The target is a DUF6998 domain-containing protein, possibly just one domain of it. Its binding site spans helices, strands and loops, mixing hydrophobic patches with small polar residues and several positive charges.

Target sequence: MQKEQVVLQLPEVVNQLWTAQQALAKHYAQTQLKFTLDGRLVGDIAEALAFEYFDLVPPRKRTGGVDALTKSGKTVQVKASGLCNSGPAFTPGKGFSEYLLFFQIDFRVGRAKVLYNGPEAPIRALLPAEWKGTKVVPLQALHALAMKVAYSDALPFKGTQC

The starting design, a 66-residue minibinder: SPNVDLMSTDFRVAALSQLLENPNSGLTPEERRFGEYIEDKFERDEDFTDAEYRRLRDLLRRALGQ

In silico complex, binder last:
Amino acid sequence: MQKEQVVLQLPEVVNQLWTAQQALAKHYAQTQLKFTLDGRLVGDIAEALAFEYFDLVPPRKRTGGVDALTKSGKTVQVKASGLCNSGPAFTPGKGFSEYLLFFQIDFRVGRAKVLYNGPEAPIRALLPAEWKGTKVVPLQALHALAMKVAYSDALPFKGTQC
Amino acid sequence: SPNVDLMSTDFRVAALSQLLENPNSGLTPEERRFGEYIEDKFERDEDFTDAEYRRLRDLLRRALGQ
């Protein structure tokens, strides 16, 4: 069975933000300041994509591990990476959800790939039962599980694929 | 080599955790103390200050050769 990754165009305003940050860093290059987009922004962009393209809503009260809800109340964790070779990162104390959406965001080409859309539990099971700190699921193992997600176990995609 | 500037917070903390677990990662004692503080704070689901984000970024850039 062939499963295709969903690829999204980033909104033009995100592309404009990226361009402006690059211009700012260039303008002040002599200062050695980098003007880097921090990890909060990457995560917020991913949650916004989740709301827009998967018909999700923010929770009324934020609970660890729950970034979004389906309209029927199913819980969703939204994670993002700007890296080309990473699976999602998990921390034992931050909670969990029924579903995981994992985006790979590439600001340089203005796109996001949905690398995982499905039940969260099988992905967390790839990590030890207990650990300290934050561990990354290997990308190859993530892909193997993504290929096994039944269509009915994935969150419905609302947009148009590339 | 992953570009620290493109990492989400989760991935920055994951990279930090990996460096802390490796005694030969080249972290200074001060960097280890800060790193452990940040790792614990993240596990408690507490937000980082802007200064903590900057210091974490600089630690990772140095430790990963960027």

All structures and effects on binding here are computed rather than measured, and may be mistaken. Each design modifies the current lead, the best design so far. Substituted residues are always the binder's, and the partners they touch are the target's.

What happens with tryptophan in place of Leu6 and asparagine in place of Phe42? Loop residue Leu6 touches target Trp18, while Phe42, in helix 2, rests against Thr91 and Lys94. Predicted binding is essentially unchanged, and neither substitution is kept. The tryptophan also reaches Leu37, Leu83 and Phe107, and the asparagine hydrogen-bonds to Thr91, Lys94 and Thr134, but these contacts bring no net gain.

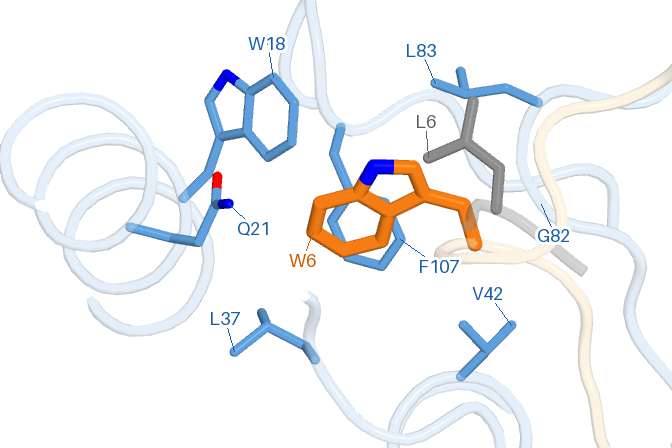
Tryptophan (orange) in place of Leu6 (gray), with target residues including Trp18, Leu83 and Phe107 in blue. Throughout, dashed lines are the polar contacts of just the one model drawn; a bond that most other predictions lack is treated as absent in the text.

How about tyrosine in place of Asp5 and glutamine in place of Ala14? Asp5, in the opening loop, meets target Thr36, and Ala14, in helix 1, meets Thr134. Computed binding goes down. The design has no reliable modelled pose, so contacts cannot explain why.

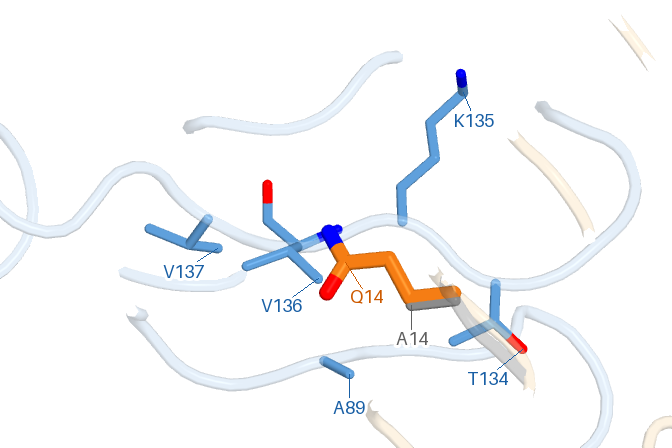
Glutamine in place of Ala14, overlaid on the earlier pose near target Thr134 and Val136.

What does aspartate in place of Phe11 do? This helix 1 ring lies against target Ala80, Ser81, Leu83, Ser86, Gly87, Pro88, Phe102 and Val136. Predicted binding is greatly improved, and this design becomes the current lead. Aspartate hydrogen-bonds to Ser81 and Ser86 while still touching Leu83, and binder Asp10 now reaches Ala89. A small hydrogen-bond acceptor probably suits this serine-lined spot better than a bulky ring.

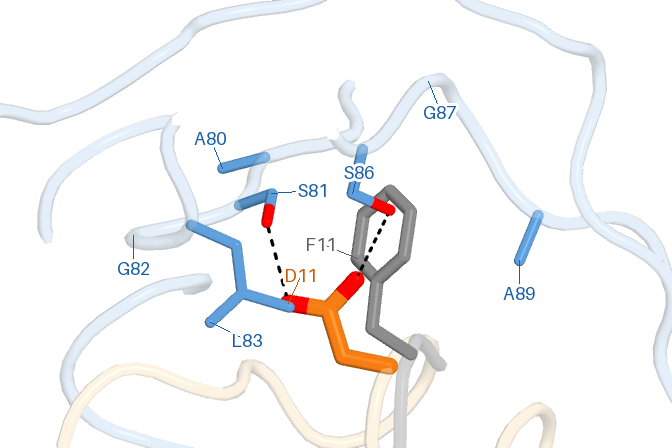
Aspartate in place of Phe11, near target Ser81, Leu83 and Ser86.

Does tryptophan in place of Gln66 make a difference? This terminal glutamine only grazes target Lys34. The design comes out behind in the prediction. Tryptophan finds no lasting partner, and contacts elsewhere are both gained and lost, leaving the cause unclear.

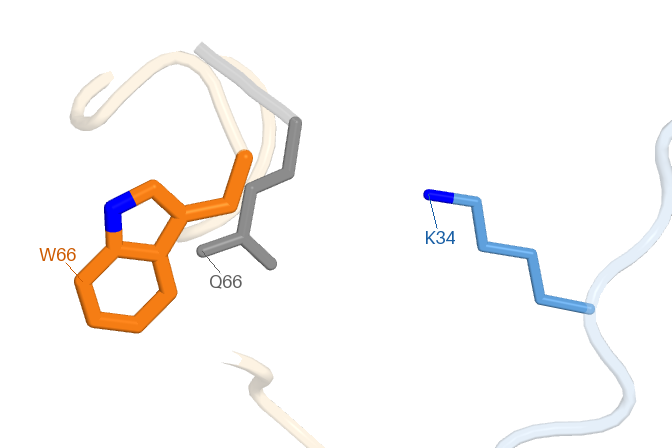
Tryptophan in place of Gln66, with target Lys34.

What about aspartate in place of Glu21? From helix 1, the glutamate forms a salt bridge with target Lys135. Computed binding stays about level, and the current lead stands. The shorter acid loses steady contact, suggesting that this bridge contributes little.

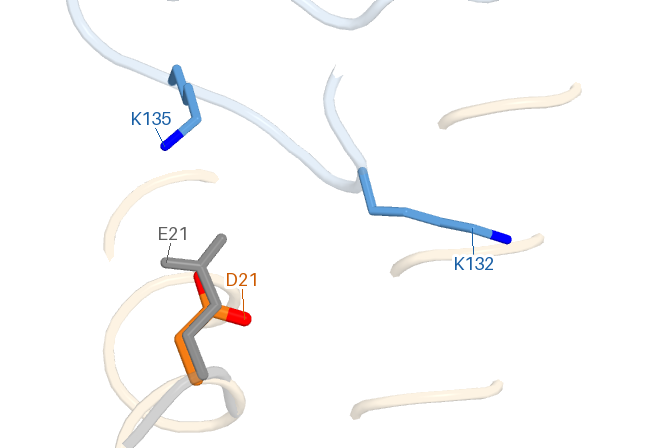
Aspartate in place of Glu21, with target Lys132 and Lys135.

How does a design fare with lysine in place of Arg61 and phenylalanine in place of Gln66? Arg61, in helix 3, lies against target Lys34 and hydrogen-bonds to Thr36, while Gln66 brushes Lys34. Predicted binding is sharply reduced. Lysine loses the hydrogen bond and puts its positive charge near Lys34, and phenylalanine makes no stable contact. Repulsion may contribute, though neither substitution is tested alone.

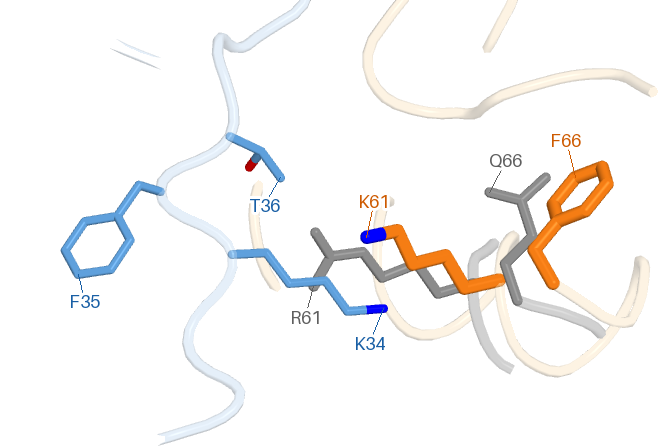
Lysine in place of Arg61 and phenylalanine in place of Gln66, with target Lys34 and Thr36.

What follows from alanine in place of Ser8? This loop serine touches target Val42 and hydrogen-bonds to the backbone of Ala80. Computed binding goes down steeply. Alanine keeps the Val42 contact but has no hydroxyl, making the lost hydrogen bond the likely cause.

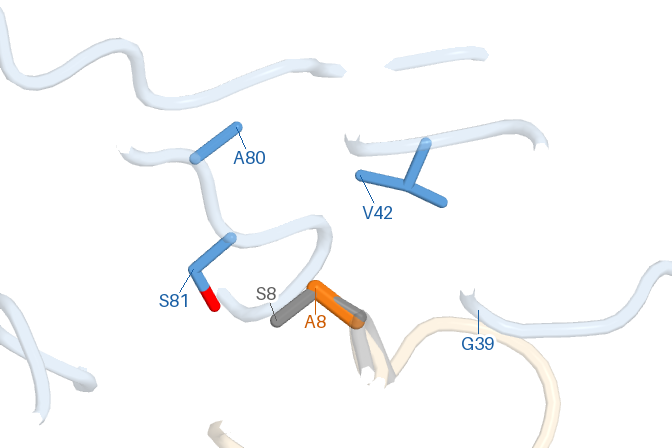
Alanine in place of Ser8, near target Val42 and Ala80.

And leucine in place of Ser8? The same contacts with Val42 and Ala80 are involved. This design comes out far behind in the prediction, with no dependable pose. Leucine also lacks the hydroxyl, and its bulk may add crowding.

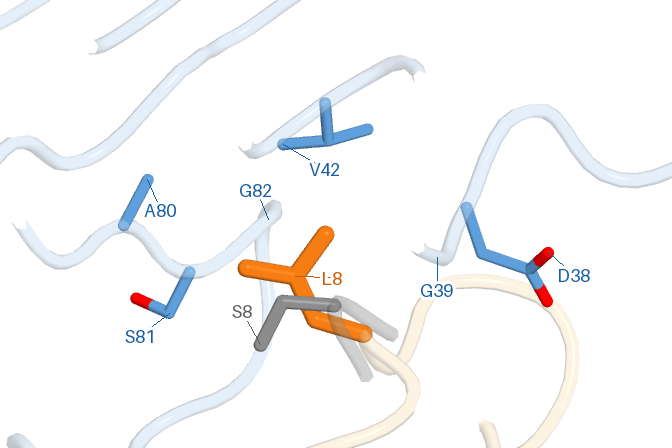
Leucine in place of Ser8, with target Gly39, Val42 and Ala80.

What is the effect of glutamate in place of Asp10 and threonine in place of Tyr53? Asp10, in helix 1, pairs with target Lys79 and touches Ala89; Tyr53, in helix 3, leans on Arg40. Predicted binding is reduced. Glutamate keeps both partners, but threonine loses Arg40, and binder Asp11 loses Leu83 and Ser86. Either substitution could be responsible.

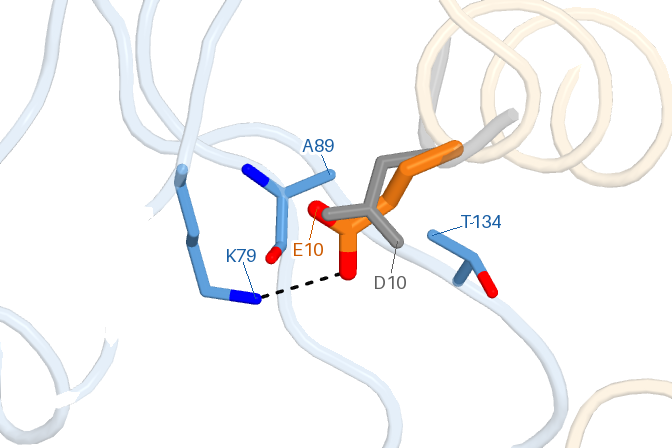
Glutamate in place of Asp10, near target Lys79 and Ala89.

How does the interface respond to tyrosine in place of Ala14? The alanine's methyl group sits against target Thr134. Computed binding goes down markedly. Tyrosine touches Thr134, Lys135 and Val136, but binder Val13 loses Thr134 and binder Glu21 loses Lys135. The large ring probably disturbs how helix 1 sits.

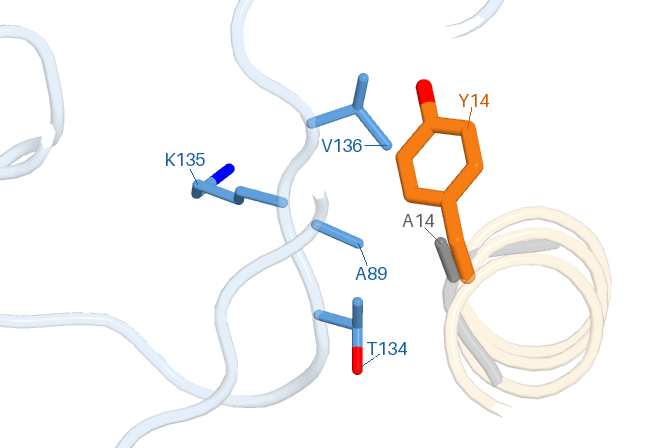
Tyrosine in place of Ala14, beside target Thr134, Lys135 and Val136.

What comes of leucine in place of Glu43? This helix 2 glutamate rests on target Thr91. In the prediction, the design falls behind. Leucine contacts Gly93 and Lys94 instead, amid other shifts across the interface. An acid may be better suited to a region flanked by target lysines.

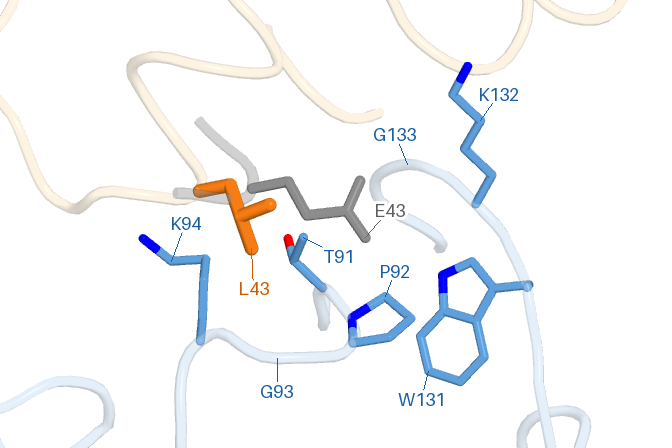
Leucine in place of Glu43, near target Thr91, Lys94 and Lys132.

What does tyrosine in place of Asp5 do alone? In the current lead, the aspartate touches and hydrogen-bonds to target Thr36. Predicted binding is reduced. Tyrosine contacts Trp18, Gln21 and Thr36, but its hydrogen bond goes to Gln21. The short side chain's bond to Thr36 seems worth more than the broader contact.

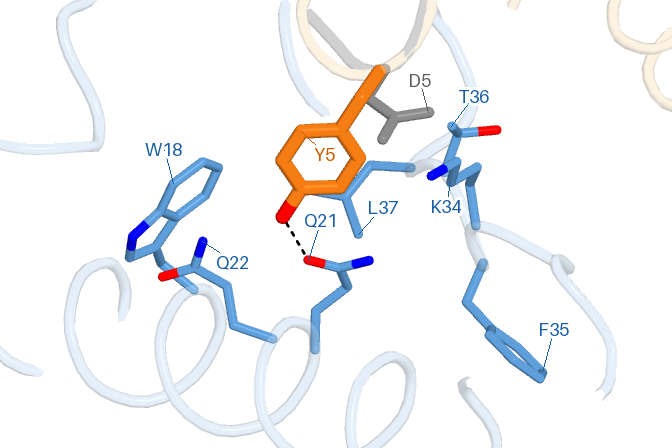
Tyrosine in place of Asp5, near target Trp18, Gln21 and Thr36.

How about asparagine in place of Asp10 and leucine in place of Glu39? Asp10 forms its salt bridge with target Lys79, and Glu39, in helix 2, touches Gly133. Computed binding goes far down. Asparagine trades the bridge for hydrogen bonds to the backbone of Gly87 and Ala89, while leucine only skims Thr134. Losing the charge pair is a plausible cause, but the two effects cannot be separated.

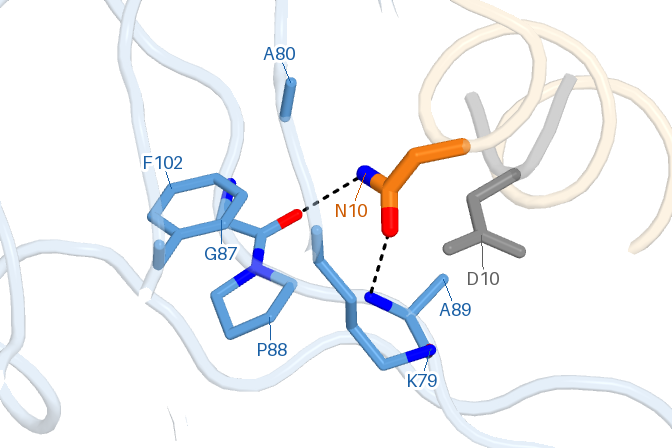
Asparagine in place of Asp10, near target Lys79, Gly87 and Ala89.

What happens with aspartate in place of Asn3 and glutamine in place of Arg12? Loop residue Asn3 hardly reaches target Leu83, and Arg12, in helix 1, hydrogen-bonds to the backbone of Leu37. The design comes out ahead in the prediction and becomes the current lead. Aspartate settles against Leu83, while glutamine merely brushes Gly39. Binder Thr9 gains a backbone hydrogen bond with Gly39, and binder Glu43 a salt bridge with Lys132. Binder Asp11 swaps its bond to Ser86 for one to the backbone of Gly82, which binder Leu6 releases. A more negative binder may suit this positive site, though neither substitution can be credited alone.

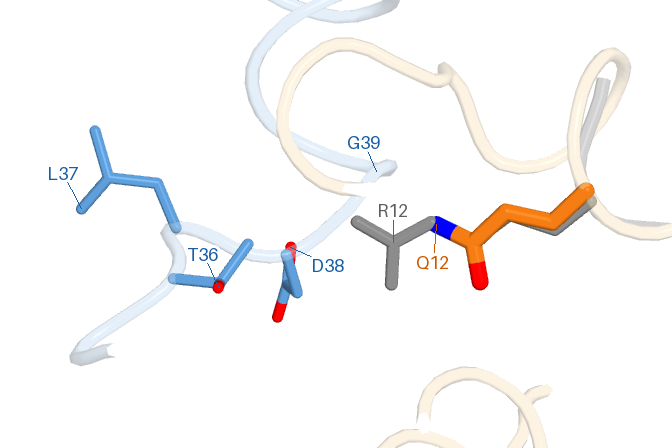
Glutamine in place of Arg12, near target Leu37, Asp38 and Gly39.

What about glutamine in place of Leu6 and isoleucine in place of Ala14? The original residues touch target Trp18 and Thr134, respectively. Predicted binding is greatly reduced, and no trustworthy pose emerges. Crowding at position 14 would fit the other designs that enlarge it, but a polar residue at position 6 could also cost something.

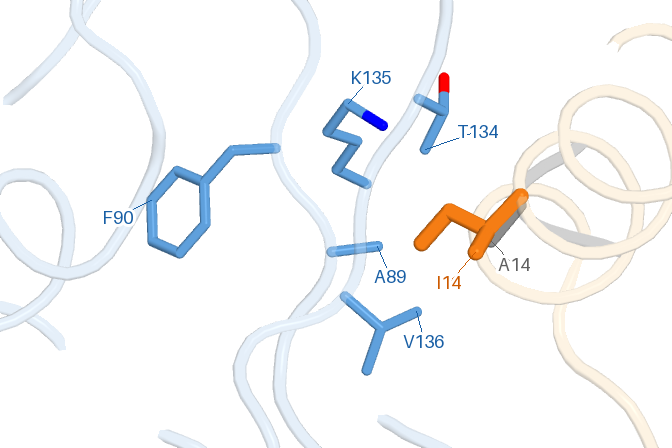
Isoleucine in place of Ala14, overlaid on the earlier pose near target Ala89, Thr134 and Val136.

How does asparagine in place of Phe42 fare by itself? The ring lies against target Thr91 and Lys94. Computed binding goes up, making this design the current lead. Asparagine hydrogen-bonds to Thr91, Lys94 and Thr134, so an amide appears to match this polar patch better. Tryptophan at position 6 may have masked the benefit earlier, although the rest of the binder has since changed.

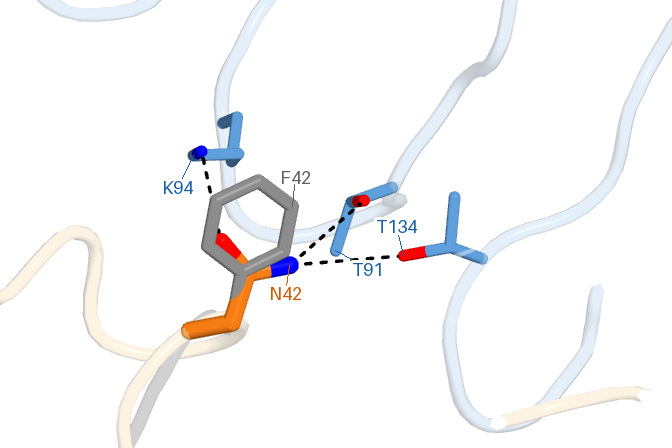
Asparagine in place of Phe42, with target Thr91, Lys94 and Thr134.

What does tyrosine in place of Leu6 do? The leucine still rests on target Trp18. Predicted binding is about unchanged, so leucine stays. Tyrosine keeps Trp18, reaches Phe107 and hydrogen-bonds to Arg108. As with tryptophan, the extra contacts do not translate into a gain.

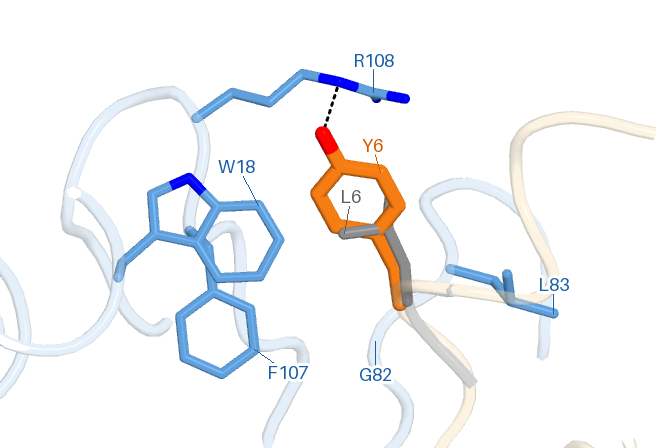
Tyrosine in place of Leu6, near target Trp18, Phe107 and Arg108.

Which design is best overall? It carries aspartate in place of both Asn3 and Phe11, glutamine in place of Arg12, and asparagine in place of Phe42. It comes out far ahead of the start in the prediction, with a confidently modelled interface.

Its sequence: SPDVDLMSTDDQVAALSQLLENPNSGLTPEERRFGEYIEDKNERDEDFTDAEYRRLRDLLRRALGQ

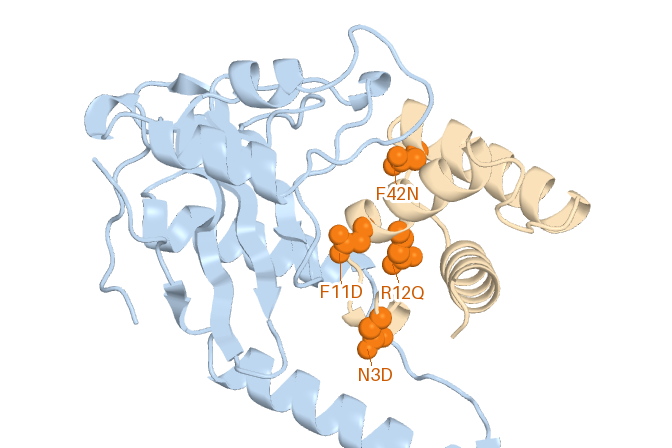
The whole final complex, with the target pale blue, the binder pale orange and the substituted side chains as orange spheres.

What does this target want from a binder? The predictions favor compact polar side chains with well-placed partners: binder Ser8 bonding to the target's Ala80 backbone, binder Asp11 to target Ser81 and Gly82, and binder Asn42 to target Thr91, Lys94 and Thr134. They also favor keeping binder Asp5 at target Thr36, binder Glu43 near target Lys132, and a small alanine at position 14. With less certainty, because the substitutions come in pairs, they support the binder's Asp3 and Gln12, and its Asp10, Tyr53 and Arg61 facing target Lys79, Arg40 and Thr36, respectively.

Binder position 6 accepts leucine or tyrosine, and position 21 tolerates a shorter acid. The predictions argue against removing the hydroxyl at position 8, putting bulky side chains at 5, 11 or 14, and adding an aromatic ring at the binder's C-terminus.